The target is a DUF98 domain-containing protein from Echinimonadaceae.

Target sequence: MTDDARLPPLLKVLISADGTISNMLEAWFSEAVVAQVDQTTAPVSDHDLLMLDASPGDEVICRSTQIVGKSSSTTYLRATAVILADRVPAQTLACIEKHEAGIGKALRQARSETLREVLDWGVDEQSNEVWRCYRIVMTGQPVMLITEHFPIETYKSATASN

Starting minibinder sequence: MEEVFAYSRRKLSRYFTEGEVNRMLGRFRRDLDRAVRRELRRNGGASRRRLREIARLTSLRVARRYLKKFARLIAEKAAQ

Predicted structure:
């Protein structure tokens, strides 16, 4: 996915991975991580609607999550999700709303079959973050748009391991 | 709409020259502006709130069409 030499190697792995980010962080940093879910009222952008093939009148849930080291209190990433409520099974929505865990764990607990489609990634030089944007597809239809932000500085010391 | 243009520029720039991308996005902007102006004229009696909604819906329609066009062009270029 990315071959940018400016990025710490762990970040290159994380943004290319199709696995559970939390598990990789726990293995690398040797600590448990927790998801902290914040409600957000940020307006849904026209870009978000276009990525989801949605209309302004569709019911949307916006959710923010931070993945934080349980011992270090380090924020490893921040994620936002734009969820089209009418396209997600009610049981899946209930799991998402209940969980302190990230969206990925909620989808697994609801036993939802999903496809991830990565749409875009980049480096935000001003905030010094790597970001990626992907959507979750169920039954051939986009249902969620997720944007992840990884603070680069947090990962630089990881490349000095050993 | 600025985010949409930025997204389109990033995707197109991976396959096309800066000049080609500028022409493609220029056409997108012009068509979007023209479509919005046309719809606002057709609805000249509408309230200000309704006119803003018409402009937004028209912008989304044009943008959806251009995003599909750009995706096709990128796929064709990547296949070369």
């Amino acid at each position: 996915m990315t071959d940018d030499a400016r990025l710490p190697p762990l970040l290159k792995v994380l943004i290319s991975a199709d696995g559970t980010i939390s598990n990789m962080l726990e293995a690398w940093f040797s600590e448990a991580v927790v998801a902290q879910v914040d409600q957000t009222t940020a307006p849904v952008s026209d870009h978000d609607l276009l990525m989801l093939d949605a209309s302004p009148g569709d019911e949307v849930i916006c959710r923010s999550t931070q993945i934080v080291g349980k011992s270090s209190s380090t924020t490893y990433l921040r994620a936002t999700a734009v969820i089209l409520a009418d396209r997600v099974p009610a049981q899946t929505l209930a799991c998402i709303e209940k969980h302190e865990a990230g969206i990925g764990k909620a989808l697994r607990q609801a036993r939802s079959e999903t496809l991830r489609e990565v749409l875009d990634w980049g480096v935000d030089e001003q905030s010094n973050e790597v970001w990626r944007c992907y959507r979750i597809v169920m039954t051939g239809q986009p249902v969620m748009l997720i944007t992840e932000h990884f603070p680069i500085e947090t990962y630089k010391s990881a490349t000095a391991s050993n | 709409m600025e985010e949409v243009f930025a997204y389109s520029r990033r995707k197109l720039s991976r396959y096309f020259t800066e000049g080609e991308v500028n022409r493609m996005l220029g056409r997108f902007r012009r068509d979007l502006d023209r479509a919005v102006r046309r719809e606002l004229r057709r609805n000249g009696g509408a309230s200000r709130r309704r006119l803003r909604e018409i402009a937004r819906l028209t912008s989304l329609r044009v943008a959806r069409r251009y995003l599909k066009k750009f995706a096709r062009l990128i796929a064709e270029k990547a296949a070369q």

None of these binders has been made or assayed, so all structures and binding effects are computed predictions.

With R64W applied, predicted binding to the target is sharply reduced. In helix 3 of the starting binder, R64 lies against target L50, forms a salt bridge with target D53 and hydrogen-bonds to the backbone of target A54. The mutant has no reliable bound pose, plausibly because a rigid, neutral ring cannot reproduce arginine's reach and charge. The starting design remains the running best.

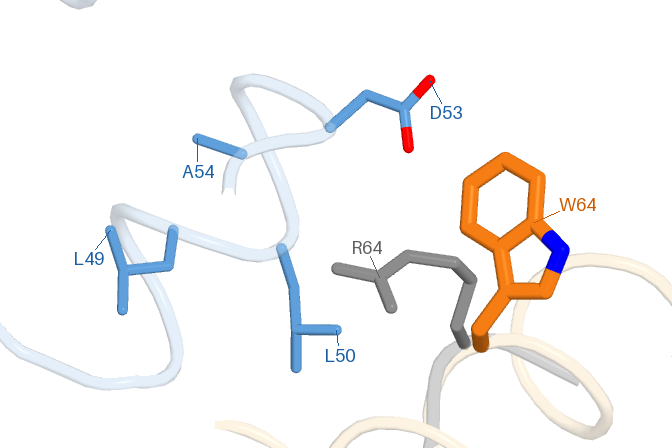
R64W is overlaid on the earlier pose, with the old side chain gray, the new one orange and target L49, L50, D53 and A54 blue. Only one of the repeated predictions is pictured each time, with dashes for its possible hydrogen bonds; only those that persist from model to model count as bonds in the text.

V4F is worth a look, because it severely impairs predicted binding. V4, in binder helix 1, sits against target H47 and L50, and with phenylalanine there the binder cannot be placed with confidence. Both side chains are hydrophobic, so size or shape is the likely problem. V4 stays.

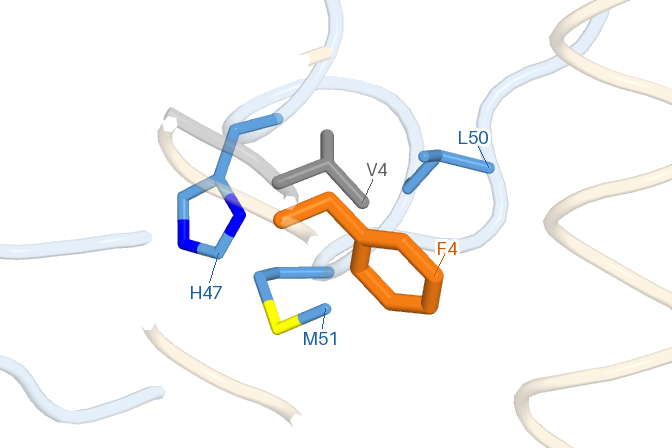
V4F is shown with target H47, L50 and M51.

K11Q is predicted to strongly disfavor complex formation. K11, also in helix 1, donates a hydrogen bond to the backbone of target L119. The shorter, uncharged glutamine may fail to hold that contact in this design, though the mutant gives no dependable pose to check. The replacement is set aside.

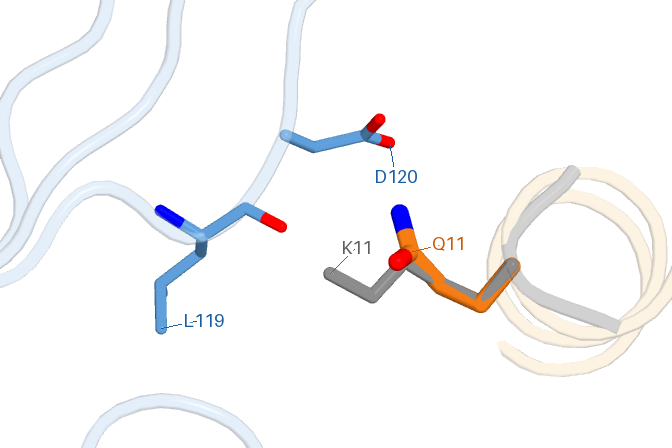
K11Q is overlaid on the earlier pose beside target L119 and D120.

The V4N+Y7T mutant's modelled binding falls far short of the running best. Binder V4 touches target H47 and L50, while binder Y7, a turn further along, covers target H47, M51 and D120. With small polar residues at both positions, no convincing complex emerges. Lost nonpolar surface is a reasonable explanation, but neither replacement can be blamed alone, and both are dropped.

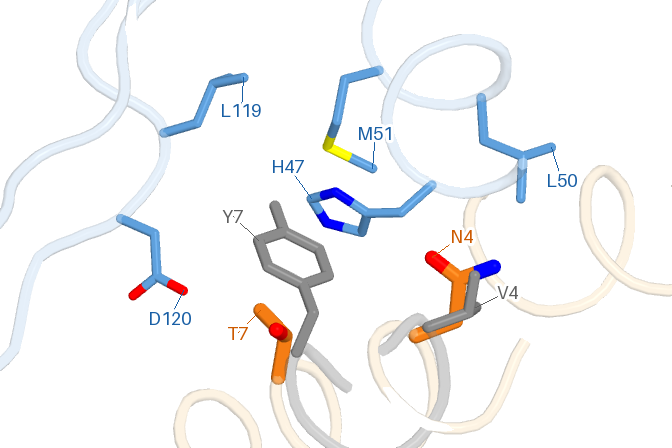
V4N+Y7T is overlaid on the earlier pose with target H47, L50, M51, L119 and D120.

With A71K applied, predicted binding is enhanced. A71, in binder helix 3, makes no lasting contact with the target. The new lysine comes near target R135, a like charge that would ordinarily repel it, so the contacts do not explain the gain. This mutant becomes the running best.

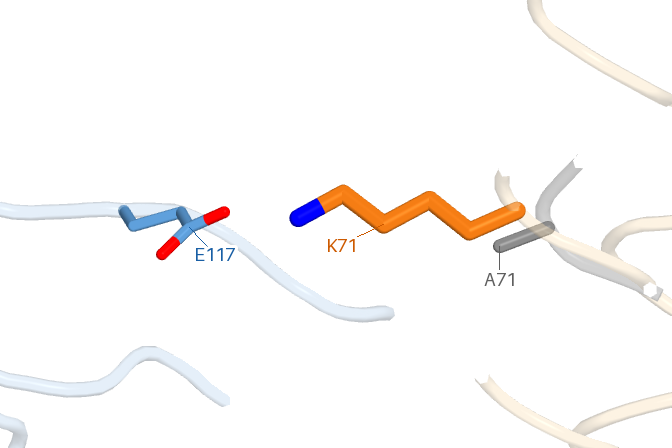
A71K is shown with target E117.

Y7F merits a look, because it leaves predicted binding about where it is. In the running best, Y7 rests against target H47, M51, L119 and D120, and phenylalanine keeps all but L119. The ring therefore seems to do the work, with little help from the hydroxyl. The running best keeps tyrosine.

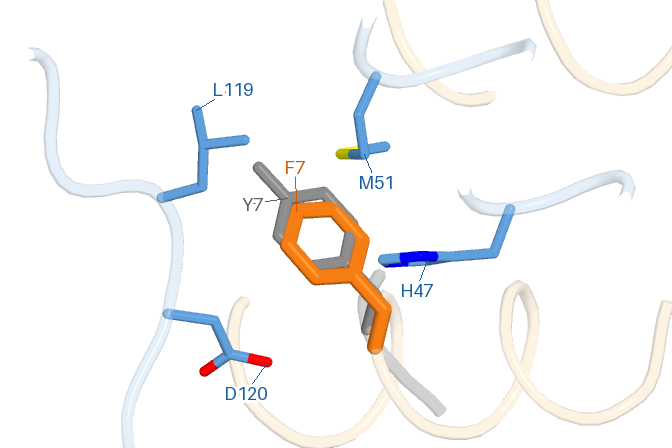
Y7F is shown with target H47, M51, L119 and D120.

M1F is expected to disfavor complex formation by a wide margin. M1, in the loop at the binder's N-terminus, leans on target D46 in the running best, and phenylalanine does the same. The unchanged contact offers no clear reason for the loss, and methionine stays.

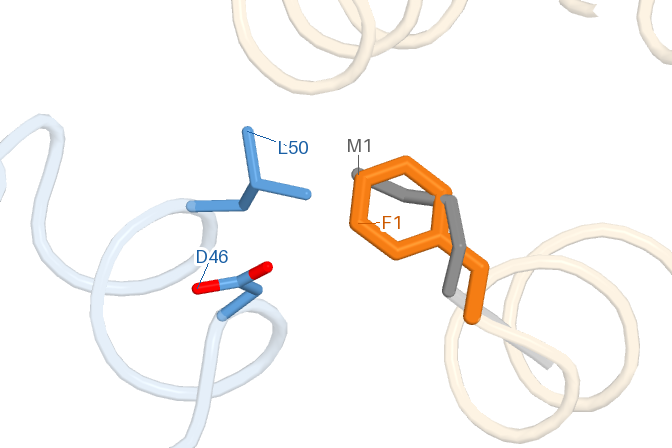
M1F is shown with target D46 and L50.

The R10S mutant's computed binding greatly underperforms the running best. R10, in helix 1, lies against target D120 and W131 and forms a salt bridge with the aspartate. Serine keeps only a hydrogen bond to D120, and binder R14 takes up a salt bridge to it. That apparently does not compensate, which suggests that R10's long side chain and its packing against W131 matter alongside its charge. R10 is retained.

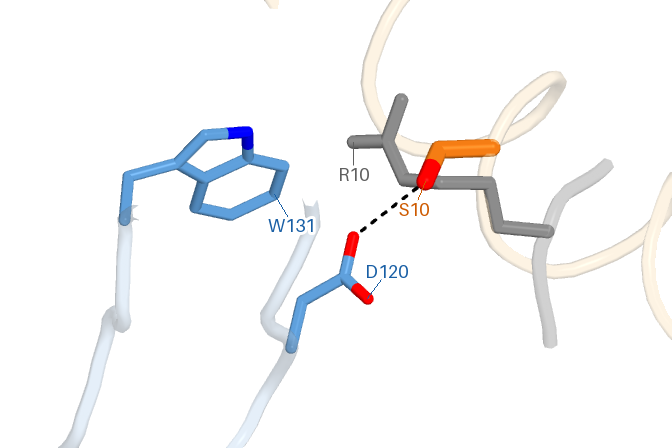
R10S is shown with target D120 and W131.

With Y7F+K11Q applied, modelled binding improves. Binder F7 covers target H47, M51, L119 and D120, just as tyrosine does. Binder Q11 trades lysine's hydrogen bond to the L119 backbone for one to D120, and elsewhere binder R56 loses contact with target P56. Since Y7F alone is neutral on this background, the glutamine appears to supply the gain. Yet K11Q is very damaging in the starting design, so its value presumably depends on F7, K71 or both. The pair joins A71K in the running best.

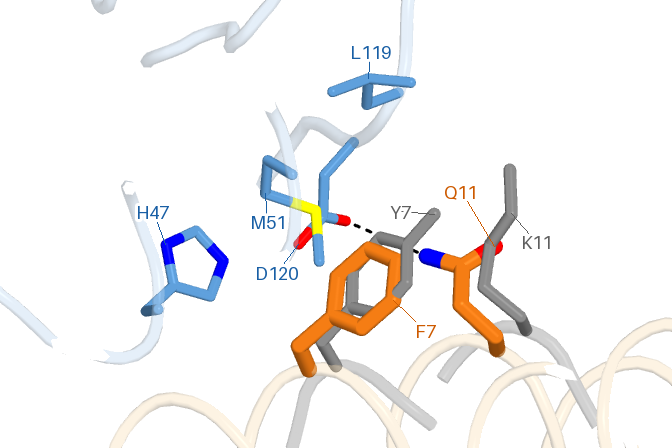
Y7F+K11Q is shown with target H47, M51, L119 and D120.

N22D+E76R is worth noting, because it doesn't appreciably move predicted binding. Binder positions 22, in helix 2, and 76, in helix 3, have no persistent target contact before or after, which probably explains why their charges can change. Binder R56 regains its contact with target P56 without evident benefit, and neither replacement is kept.

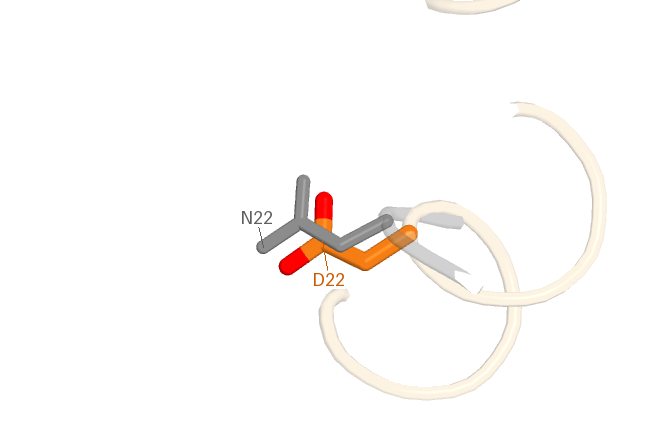
N22D is shown, with no target residue near enough to draw.

E76R alone is predicted to leave complex formation essentially unaffected. Neither glutamate nor arginine engages the target from this spot near the binder's C-terminus, so even a charge reversal seems to go unnoticed. The running best is unchanged.

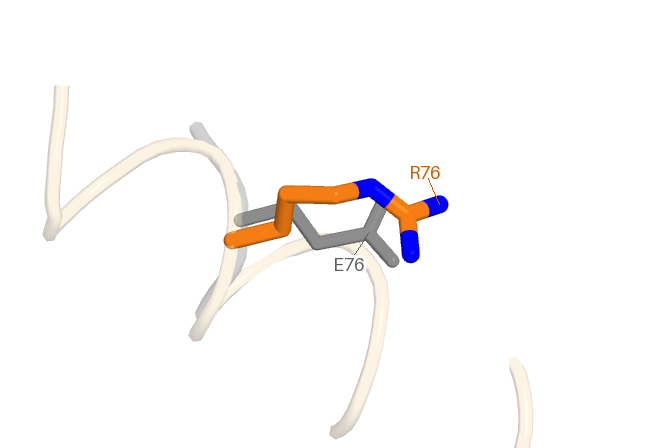
E76R is shown, with no target residue within drawing range.

The R49K+E76R mutant's predicted binding parallels the running best. R49K exchanges one positive side chain for another in helix 3, and both binder positions remain without a stable partner on the target. A neutral result fits that picture, and the pair is not carried forward.

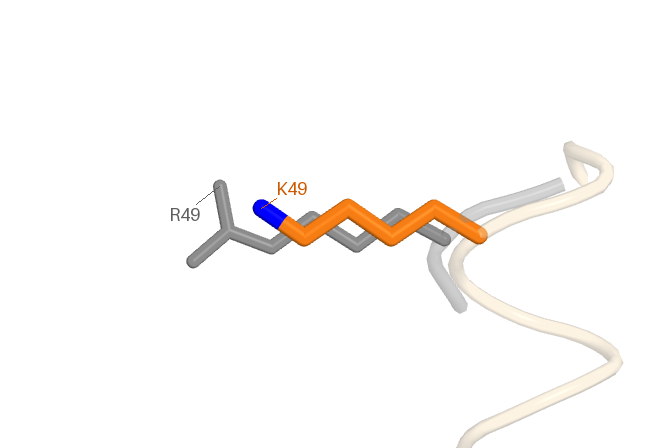
R49K is shown without target residues, as none lies close enough.

With Q11F applied, predicted binding is reduced. Binder Q11 hydrogen-bonds to target D120, whereas phenylalanine has no side-chain donor and finds no lasting contact of its own. The interface also shifts elsewhere. Binder E3 gains a hydrogen bond to target H47, binder M1 leaves target D46, and binder R56 trades its hydrogen bond to the target V44 backbone for packing against target D46 and P56. The lost bond to D120 is the simplest explanation, though these shifts may contribute. Q11 stays.

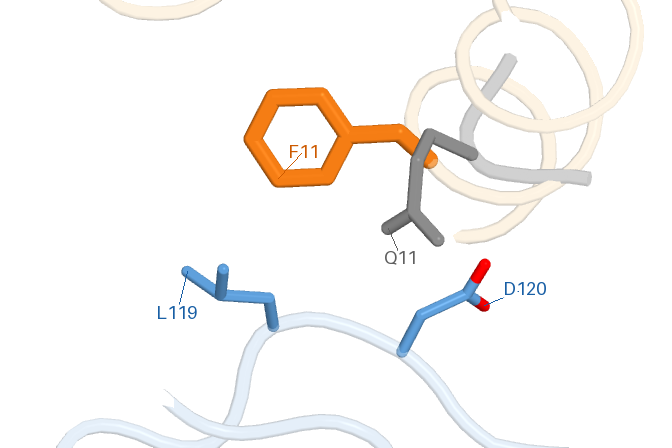
Q11F is shown with target L119 and D120.

R27E+R52A deserves a look, because it removes two arginines yet hardly moves computed binding. Binder positions 27, in helix 2, and 52, in helix 3, make no consistent target contact in either form, so their charges appear dispensable. Binder R56 again settles against target P56, and the running best stands.

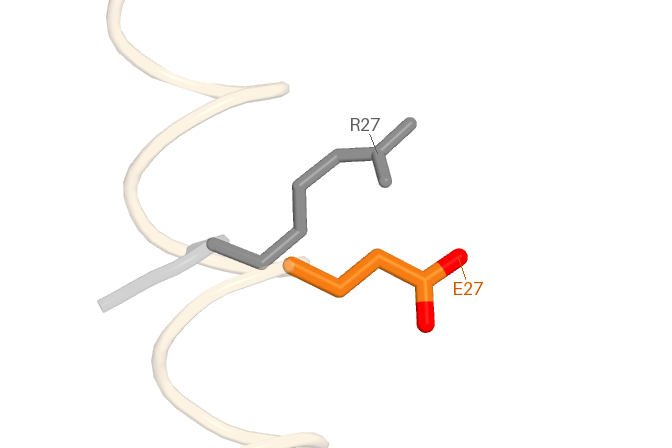
R27E is shown, with no target residue close enough to include.

R64F is expected to heavily disfavor complex formation. In the running best, R64 lies along target L50 and hydrogen-bonds to the target A54 backbone, although its salt bridge to target D53 is no longer seen. Phenylalanine, like tryptophan, yields no trustworthy pose. Together they suggest that hydrophobic bulk cannot stand in for a flexible chain with a charged, hydrogen-bonding tip. R64 is retained.

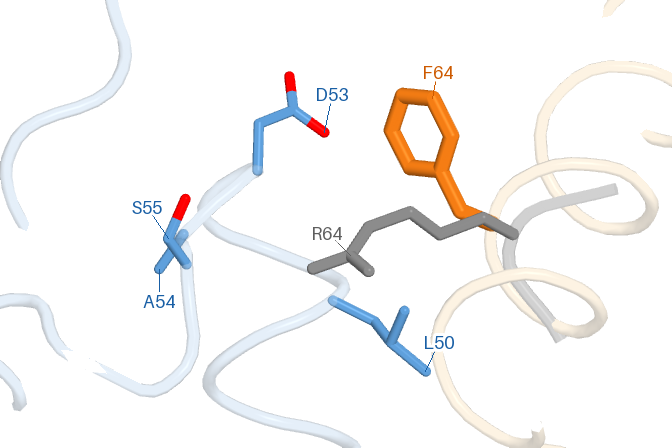
R64F is shown with target L50, D53, A54 and S55.

The F7V+R10Y mutant's predicted binding lags far behind the running best. Binder F7 spans target H47, M51, L119 and D120, while binder R10 pairs with D120 and rests on target W131. The mutant has no well-defined placement on the target. Valine probably covers too little surface, and tyrosine cannot form the salt bridge, but their separate effects are unknown. Both are discarded.

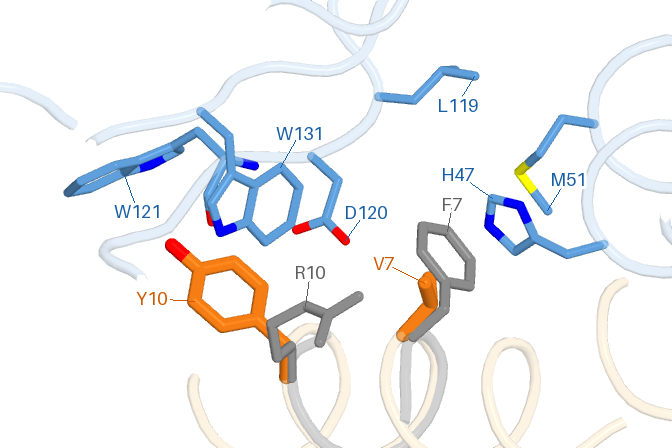
F7V+R10Y is overlaid on the earlier pose with target H47, M51, L119, D120, W121 and W131.

The best design overall carries Y7F+K11Q+A71K. It is predicted to bind better than the starting design, and its interface is modelled with confidence.

Final sequence: MEEVFAFSRRQLSRYFTEGEVNRMLGRFRRDLDRAVRRELRRNGGASRRRLREIARLTSLRVARRYLKKFKRLIAEKAAQ

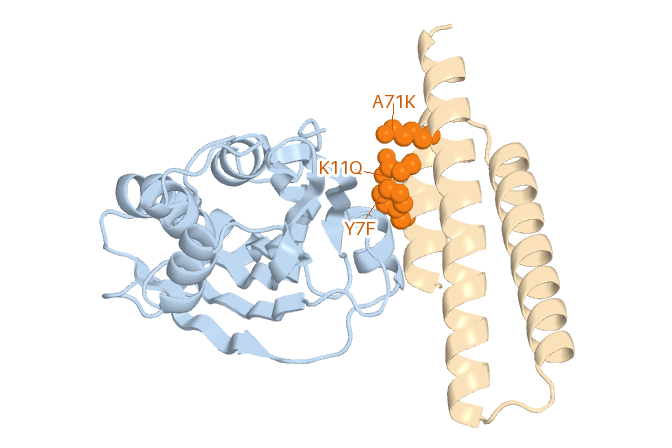
The final complex is shown with the target pale blue, the binder pale orange and the side chains that differ from the start as orange spheres.

The predictions favor a binder that covers the target helix bearing H47, L50 and M51 with closely fitted nonpolar side chains. Binder helix 1 does this with a compact valine at position 4 and an aromatic ring at position 7. From helix 3, binder L60, A63 and L67 gather around target L50, and binder L57 and L60 meet target P56, although these positions are untested by replacement.

Around that patch, the predictions favor polar side chains that reach target acids and backbone. Binder position 10 suits arginine, against target D120 and W131, as does position 64, across target L50 to the A54 backbone. Position 11 prefers a hydrogen-bond donor, which is lysine in the starting context and glutamine alongside F7 and K71. Binder R56, with target V44 and D46, and binder E3, with target S45 and H47, complete the polar rim. M1 and K71 are also favored, for reasons the contacts leave open.

The predictions argue against phenylalanine at binder positions 1, 4 and 11, aromatic rings at 64, small polar residues at 4 and 7 together, and giving up R10. The replacements tried at 22, 27, 49, 52 and 76 are tolerated but bring no predicted gain in binding.